Q: What is the target, and where does the design start?

A: The target is a cell wall endopeptidase from Vibrio, possibly one domain of it. The binder is a nanobody, numbered sequentially along the chain shown.

Target sequence: MDGLAKQRGKLPWPIKGRVLHSYGSTQGGQADWKGMVINANYEQPVKAVYPGKVVFADYLRGYGLVMLIDHGKGDMTLYGYNQVLTKKEGDKVTAGETIALAGDTGGQSRASVYFELRRNSRTENPQRWLTR
Starting binder sequence: EVQLVESGGGLVQAGGSLRLSCVASGIDVDQFFLAWYRQPPGNERDWVATILRLYYSYADSVKGRFTVSRDNAKNTLYLQMNSLEPEDTATYYCWDLFKDIWGQGTLVTVSS

Modelled complex:
């Protein structure tokens, strides 16, 4: 797997929806968002933005039900707040493949998708990687 | 609270081996997601490896030489470093990916 390095501005969106919270905006109090929150309908399909391998598919405190995909070279994408996970750890996925159904398991008041992009395990602004 | 403590650093000759430990407290075993970083003298911290439950990822510069492992009973993450080179000289840190908490670091010096 060759990672995300050549994919800036080229990744498809994991779900179609309005951005509710942007990376780096204030997350109530002293913390900033380390990902982005995209509006969704309950159980709307959530799609992998790039091919990879599922490396975590379970509940994660603060993130709800999480799908975490390794793309190689220390690059990963995280999809949180899901109602249902449709892949499991060890599964290989393709770009655009449904990996989860959107929900509110992050404790939010409306269905949405939390989306992170990590390089060398550190978060980056994922919107800079998605298509305009 | 999550607390991370590294140990096992020291002086070693090129070609040698060391095993580092990161002891974690305040982490549920099923939420145990740590990375190793290193900071060479006068440089930024570089990613070395990430450990998830059953999944491991390595930087290209250490792949094949470094191996991560875990002991859940001791709540400890290990970094086995083989075929050490002078360029591996750095302070090594463990880091919790989701809580953004660092250990204090342990110094590794690889002499030629």
């Amino acid at each position: 797997m060759d990672g995300l390095a050549k994919q800036r501005g080229k990744l498809p969106w994991p779900i179609k929806g309005r951005v509710l919270h942007s990376y780096g905006s204030t997350q109530g109090g002293q913390a900033d968002w380390k990902g982005m929150v995209i509006n969704a309908n309950y159980e709307q399909p959530v799609k992998a933005v790039y091919p990879g391998k599922v490396v975590f598919a379970d509940y994660l405190r603060g993130y709800g039900l999480v799908m975490l995909i390794d793309h190689g070279k220390g690059d990963m994408t995280l999809y949180g707040y899901n109602q249902v996970l449709t892949k499991k750890e060890g599964d290989k996925v393709t770009a655009g493949e449904t990996i989860a159904l959107a929900g509110d398991t992050g404790g939010q008041s409306r269905a949405s998708v939390y989306f992170e992009l990590r390089r060398n395990s550190r978060t980056e602004n994922p919107q800079r990687w998605l298509t305009r | 609270e999550v607390q991370l403590v590294e140990s096992g650093g020291g002086l070693v000759q090129a070609g040698g081996s060391l095993r580092l430990s990161c002891v974690a407290s305040g982490i549920d075993v099923d939420q145990f997601f740590l990375a190793w970083y290193r900071q060479p003298p006068g440089n930024e911290r570089d990613w070395v490896a990430t450990i998830l439950r059953l999944y491991y990822s390595y930087a290209d510069s250490v792949k094949g030489r470094f191996t991560v492992s875990r002991d859940n009973a001791k709540n400890t993450l290990y970094l086995q470093m083989n075929s050490l080179e002078p360029e591996d000289t750095a302070t090594y840190y463990c880091w919790d990916l989701f809580k953004d908490i660092w250990g204090q670091g342990t110094l590794v010096t690889v002499s030629s």

Every structure and binding effect discussed here is computed, not measured.

Q: What does the site look like?

A: Its strands offer a greasy surface, including the target's V55, F56, L60, L68, M76 and L78. Charged residues surround it: K34, K73, R118 and R122 are positive, D70 and E89 negative. In the starting model, the binder's F33 (CDR1) and L52 (CDR2) cover greasy residues, R53 (CDR2) pairs with D58 and E89, and W95 (CDR3) packs on S121 and R122.

Q: The first variant combines Q31L in CDR1 with F98R in CDR3. Q31 packs on the target's L60 and its side chain hydrogen-bonds to the backbone of R61; F98 packs on L60, Y63, L78 and R118. Does the pair tend to improve or spoil binding?

A: It is predicted to spoil it, by a large margin, so the starting design remains the baseline. The model settles on no reliable placement for either new side chain. One likely factor is that R98 brings positive charge towards the target's R118, but the two replacements aren't separated.

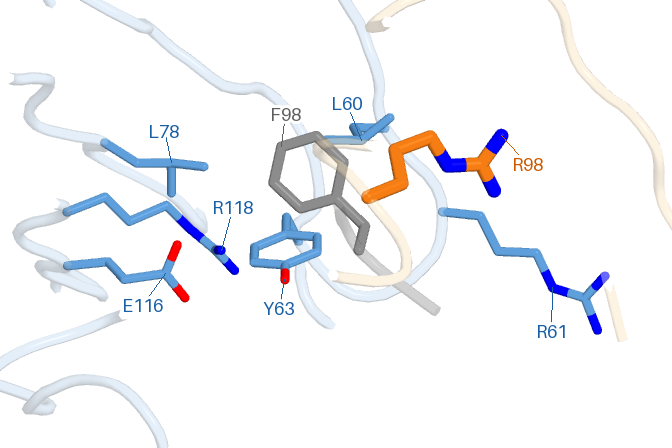
The F98R replacement, with the old side chain gray, the new one orange and the target's residues, including L60, Y63, L78 and R118, blue. The close-ups each come from a single predicted structure, whose polar contacts are dashed; only those that persist from model to model count as bonds in the text.

Q: Next come D30N in CDR1 and L97D in CDR3. D30 has no steady contact; L97 packs on the target's S121 and its backbone hydrogen-bonds to R118. Could this variant weaken the interaction?

A: Unlikely; it is predicted to strengthen it, and it becomes the baseline. D97 forms salt bridges with the target's K34 and R118, plus a backbone hydrogen bond to K34. N30 still touches nothing steadily. The pose shifts, moving F33 onto L68, L78 and R118. Negative charge between two positive residues plausibly helps, though D30N comes along with it.

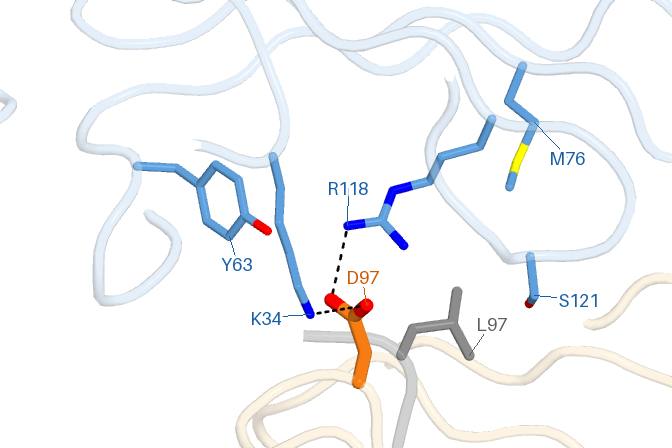
The L97D replacement near the target's K34, R118 and S121.

Q: Now F33I, Y55V and D97E together. F33 packs on the target's L68, L78 and R118; Y55, in CDR2, packs on V55, D70 and M76 and hydrogen-bonds to D70; D97 holds K34 and R118. What is the change in predicted affinity?

A: Predicted affinity falls far, and the baseline stays. None of the three new side chains has a dependable modelled position. Two aromatic rings give way to smaller side chains, which may leave the greasy surface poorly covered, but the individual effects can't be told apart.

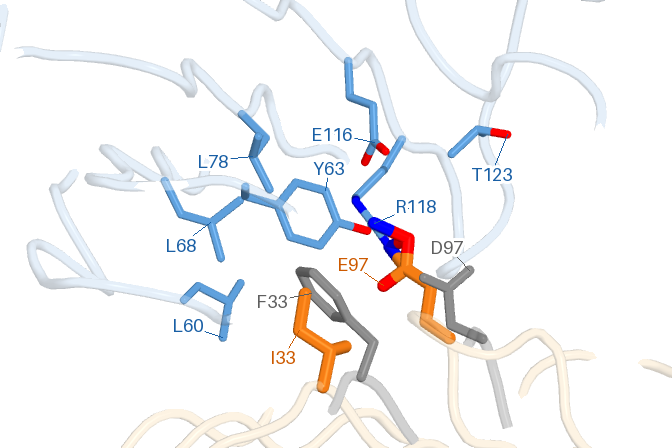
The D97E and F33I replacements, with the target's L68, L78 and R118 among the residues drawn.

Q: The next variant is D97K with F98R. D97 has its salt bridges to the target's K34 and R118, while F98 now lacks a steady contact. Does this weaken or strengthen the grip?

A: It weakens it greatly, according to the prediction, and isn't carried forward. Neither new side chain has a trustworthy placement. The likely reason is charge: two positive residues replace a negative one and a neutral one close to the target's own positive K34 and R118.

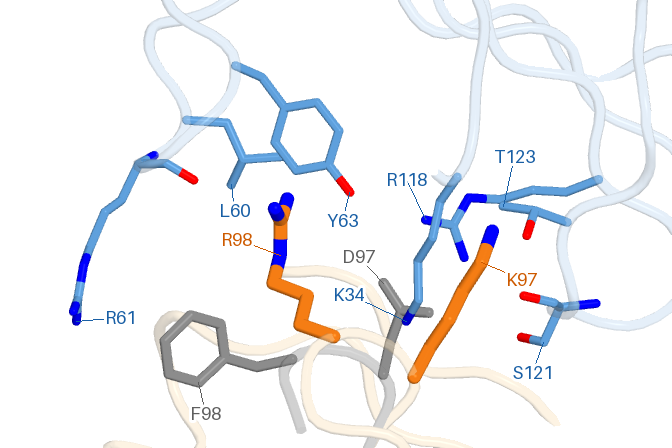
The D97K and F98R variant laid onto the earlier design's pose, near the target's K34 and R118.

Q: What about W95Q with D97E, both in CDR3? W95 packs on the target's S121 and R122, and D97 still bridges K34 and R118. Any binding penalty?

A: Yes, a large predicted one; the baseline is unchanged. Q95 makes no steady contact. E97 keeps R118 and gains a hydrogen bond to S121, but loses K34. The pose also shifts, and framework residue Y37 no longer packs on R122. Losing tryptophan's broad aromatic surface probably contributes, though D97E may too.

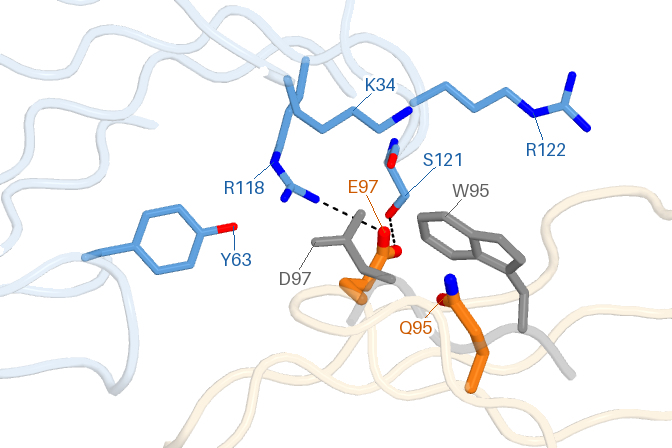
The W95Q and D97E replacements near the target's K34, R118, S121 and R122.

Q: Two CDR2 replacements follow, L54R and Y55F. L54 has no steady contact; Y55 packs on the target's V55, D70 and M76 and hydrogen-bonds to D70. Does the variant tend to improve or spoil binding?

A: It is predicted to improve it, and it becomes the baseline. R54 forms salt bridges with the target's D58 and E89. F55 gives up the hydrogen bond but packs on V55, L68 and M76. The new charge pairing is a plausible source of the gain, although the contribution of Y55F isn't isolated.

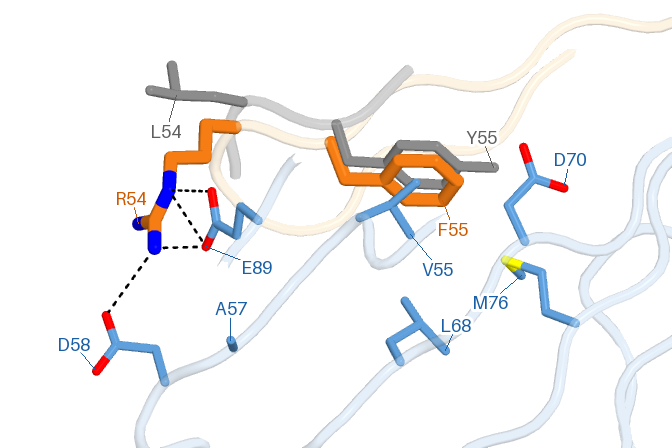
The L54R and Y55F replacements, with the target's V55, D58, L68, D70, M76 and E89.

Q: Now R53H joins D97E. R53 packs on the target's F56, pairs with D58 and hydrogen-bonds to the backbone of Y59; D97 bridges K34 and R118. Could this weaken the interaction?

A: Yes, by a wide margin in the prediction, so the baseline stays. H53 keeps only F56. E97 still reaches R118 and hydrogen-bonds to Y63, but it loses K34 and sits near the target's E116, a like charge. That repulsion may matter, as may the lost contacts of R53.

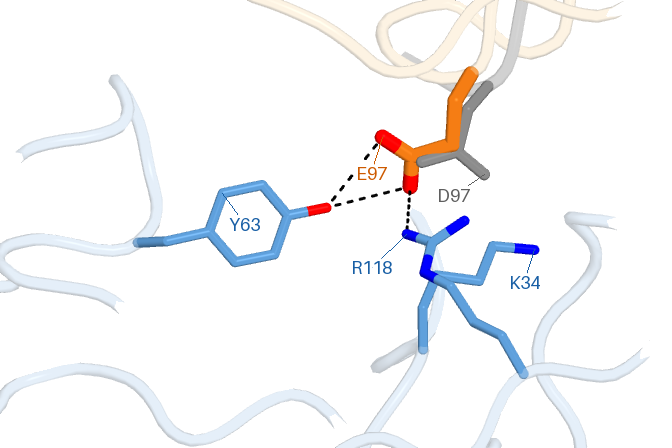
The D97E replacement near the target's K34, Y63 and R118.

Q: R53K comes with F55Y. R53 has the same three contacts as before, and F55 packs on the target's V55, L68 and M76. How does predicted affinity change?

A: Predicted affinity holds steady, so the baseline is kept. K53 packs on F56 and L60 without the salt bridge to D58. Y55 regains a hydrogen bond to D70 but loses L68. Gains and losses may roughly cancel.

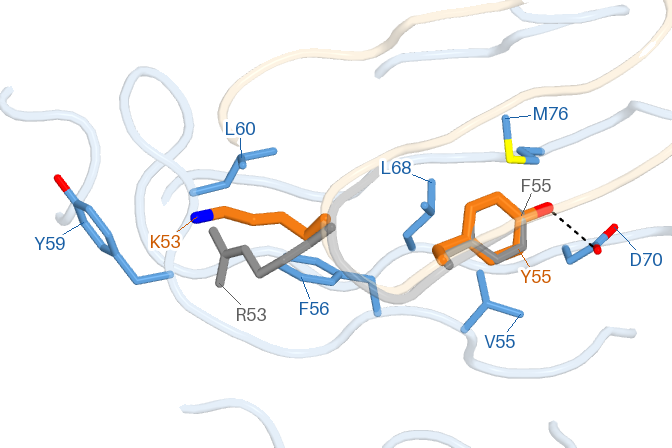
The R53K and F55Y replacements, with the target's F56, L60, L68 and D70 among the residues drawn.

Q: Next, F33S, F55L and D97E. F33 packs on the target's L68, L78 and R118, F55 on V55, L68 and M76, and D97 bridges K34 and R118. Is the grip weaker or stronger?

A: Much weaker, by prediction; the baseline stands. The model can't place any of the three new side chains reliably. Small, polar S33 is a poor substitute for an aromatic ring on a greasy surface, which may be part of the cause, but three replacements are entangled.

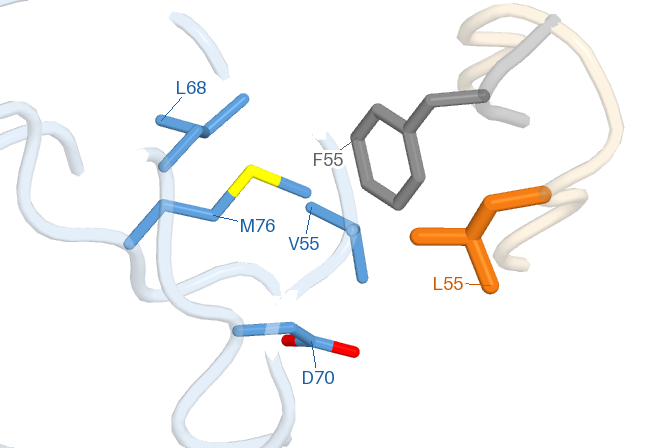
The F55L replacement near the target's V55, L68, D70 and M76.

Q: R54I now comes with F55Y. R54 bridges the target's D58 and E89; F55 packs on V55, L68 and M76. Any binding penalty?

A: Yes, a plain predicted penalty, and the baseline remains. I54 only grazes E89, while Y55 swaps L68 for a hydrogen bond to D70. Isoleucine has no charge to pair with D58 or E89, which probably explains some of the loss.

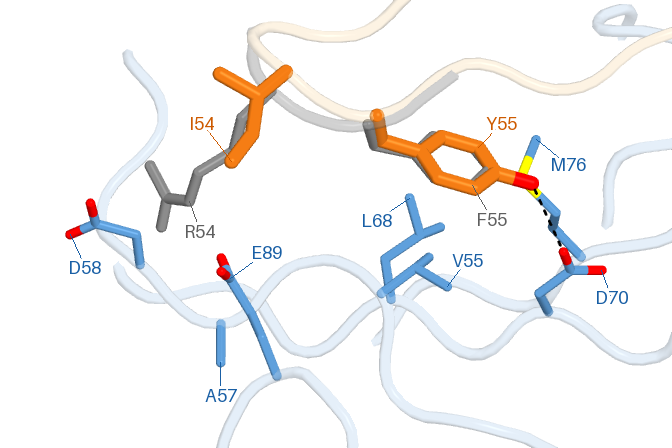
The R54I and F55Y replacements, with the target's D58, L68, D70 and E89 among the residues drawn.

Q: What of L52I with R54K? L52 packs on the target's F56 and L60, and R54 bridges D58 and E89. Does this tend to improve or spoil binding?

A: The prediction is that it spoils it, clearly though not drastically, so nothing carries forward. I52 keeps L60 but loses F56; K54 keeps E89 but loses D58. Fewer contacts at both positions may account for the drop.

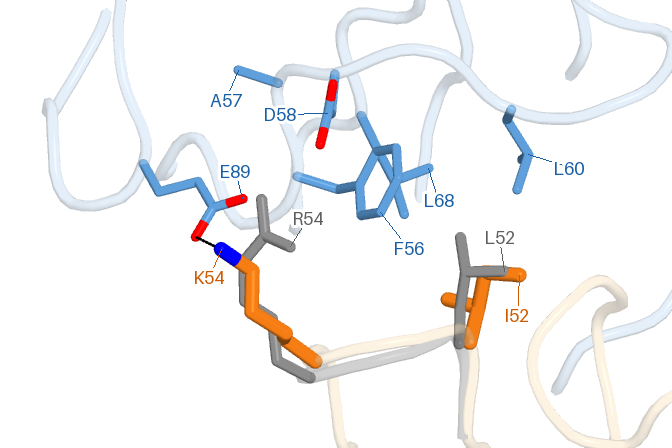
The L52I and R54K replacements near the target's F56, D58, L60 and E89.

Q: Q31W is paired with R53L. Q31 now barely meets the target's L60; R53 packs on F56, pairs with D58 and bonds to the backbone of Y59. Could this weaken the interaction?

A: Yes, severely in the prediction; the baseline holds. W31 finds no steady contact, and L53 keeps only F56. L52 also loses F56 and L60. Leucine can't replace arginine's charge near D58, a likely contributor, but Q31W isn't tested alone.

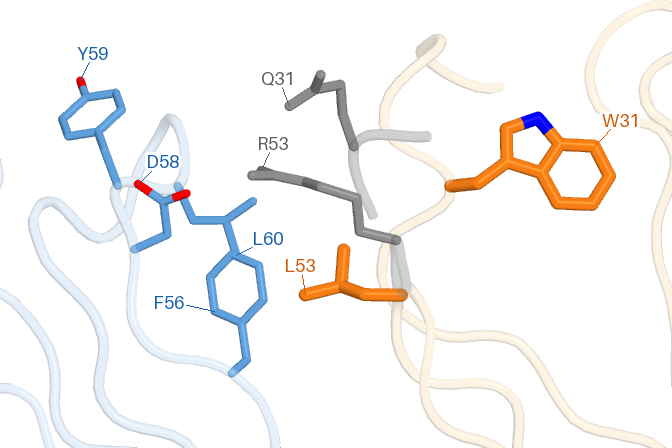
The Q31W and R53L replacements near the target's F56, D58, Y59 and L60.

Q: L52V comes with R53G. L52 packs on the target's F56 and L60, and R53 still has its three contacts. What happens to predicted affinity?

A: It falls far, and the baseline stays. V52 retains F56, but G53 scarcely meets it, and R54 loses its salt bridge to D58. Glycine has no side chain to restore what R53 provided, a plausible reason; the share due to L52V is unclear.

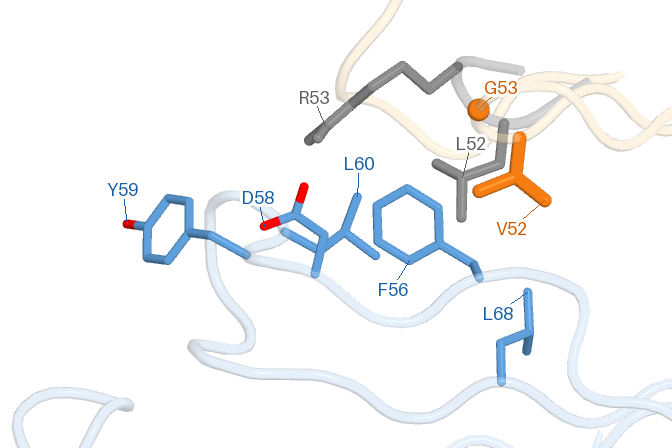
The L52V and R53G replacements near the target's F56, D58, L60 and L68.

Q: L52V returns, now with V29I in CDR1 and F98E in CDR3. L52 packs on the target's F56 and L60, V29 touches nothing steadily, and F98 barely meets K34. Does the grip weaken or strengthen?

A: It strengthens, by prediction, and this variant becomes the baseline. V52 now packs on L68 and M76, while neither I29 nor E98 makes a steady contact. CDR1's F32 gains F56, L60 and L78, although R53 loses its salt bridge to D58. The added aromatic packing may help, but no single replacement earns the credit.

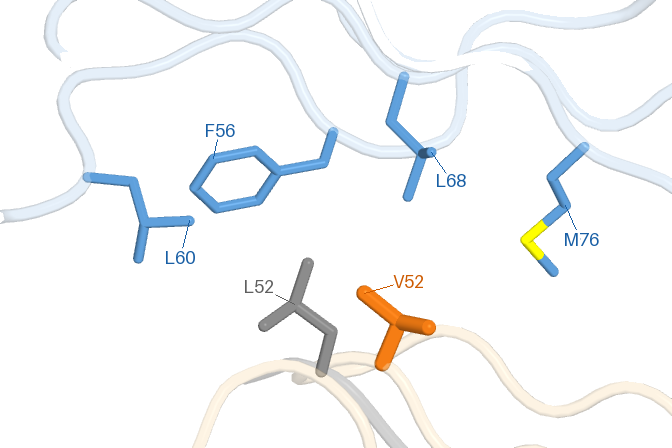
The L52V replacement near the target's F56, L60, L68 and M76.

Q: Now A35S, at the end of CDR1, with W95F. A35 barely meets the target's S121; W95 packs on S121 and R122. Any binding penalty?

A: Yes, a large one in the prediction, so the baseline is unchanged. S35 gains a hydrogen bond to S121, but F95 has no steady contact. The pose shifts and F32 loses F56, L60 and L78. Phenylalanine is smaller than tryptophan and may not cover the same surface.

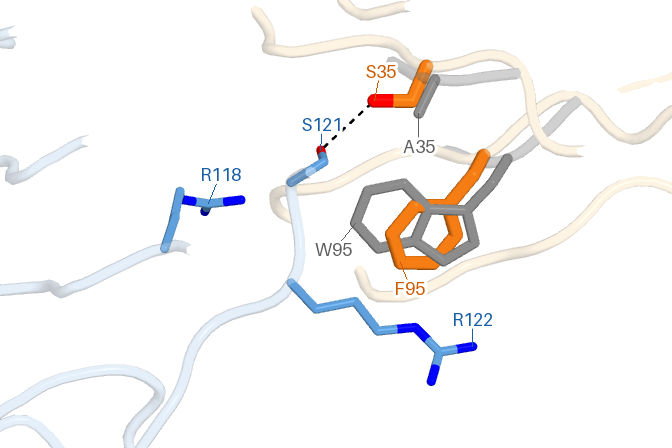
The A35S and W95F replacements near the target's R118, S121 and R122.

Q: F32G and F55H come next. F32 packs on the target's F56, L60 and L78, and F55 on V55, D70 and M76. Does this tend to improve or spoil binding?

A: It is predicted to spoil it badly; the baseline stays. G32 barely meets L60, and H55 keeps only V55. A new salt bridge from E98 to R61 doesn't compensate. Losing the ring at position 32 probably hurts, though F55H is changed alongside it.

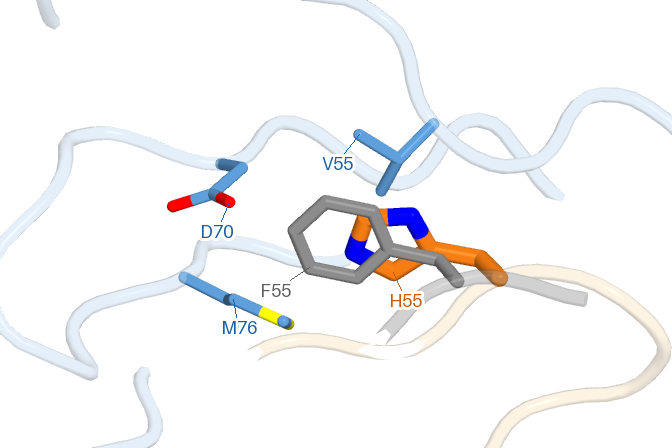
The F55H replacement near the target's V55, D70 and M76.

Q: Last, F32Y with R54A. F32 packs on the target's F56, L60 and L78; R54 bridges E89. Could this weaken the interaction?

A: Yes, plainly but not drastically, by prediction, so it isn't adopted. Y32 only brushes R61, and A54 has no steady contact. F33 gains L60 and L78, which doesn't make up the difference. Alanine can't pair with E89, a likely part of the loss.

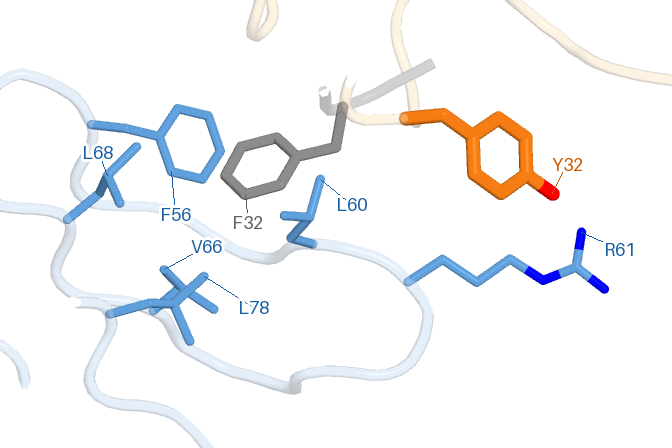
The F32Y replacement, with the target's F56, L60, R61 and L78 among the residues drawn.

Q: So which design finishes best?

A: The one carrying V29I, L52V and F98E on top of the earlier D30N, L97D, L54R and Y55F. Its predicted binding is far stronger than the starting design's.

Final binder sequence: EVQLVESGGGLVQAGGSLRLSCVASGIDINQFFLAWYRQPPGNERDWVATIVRRFYSYADSVKGRFTVSRDNAKNTLYLQMNSLEPEDTATYYCWDDEKDIWGQGTLVTVSS

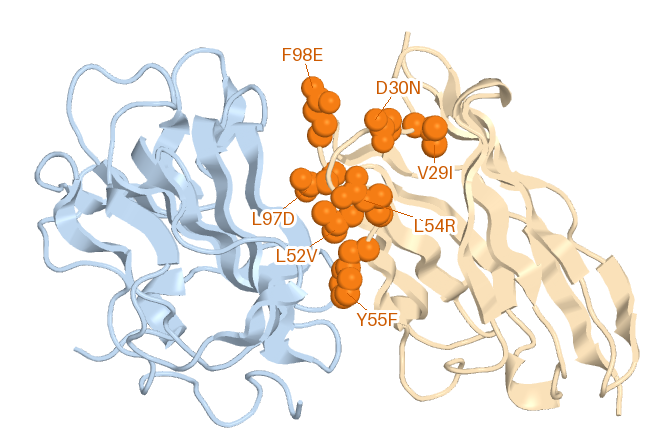
The whole final complex, target pale blue and binder pale orange, with side chains that differ from the start as orange spheres.

Q: What does this target want from a binder?

A: The predictions favor aromatic side chains at F32, F33 and F55 over the greasy strands. At 55, tyrosine is a possible alternative; valine, leucine and histidine appear only in much weaker variants. W95 should stay: both replacements lose its contacts with the target's S121 and R122, though each has a partner change.

Charge needs matching. D97 suits the target's K34 and R118; glutamate there occurs only in much weaker variants, always with other replacements. Avoid positive charge at 97 and 98. Arginine at 54 suits E89, and isoleucine, lysine and alanine all accompany losses. At 53, arginine or perhaps lysine is the safer choice; histidine, leucine and glycine accompany large losses.

Position 52 depends on context, since valine appears in both a stronger and a much weaker variant. The binder's T50, Y37, W47 and D60 also make contacts in the final model, but remain untested. Throughout, paired replacements leave individual effects uncertain, and whether any of these designs really binds is unknown.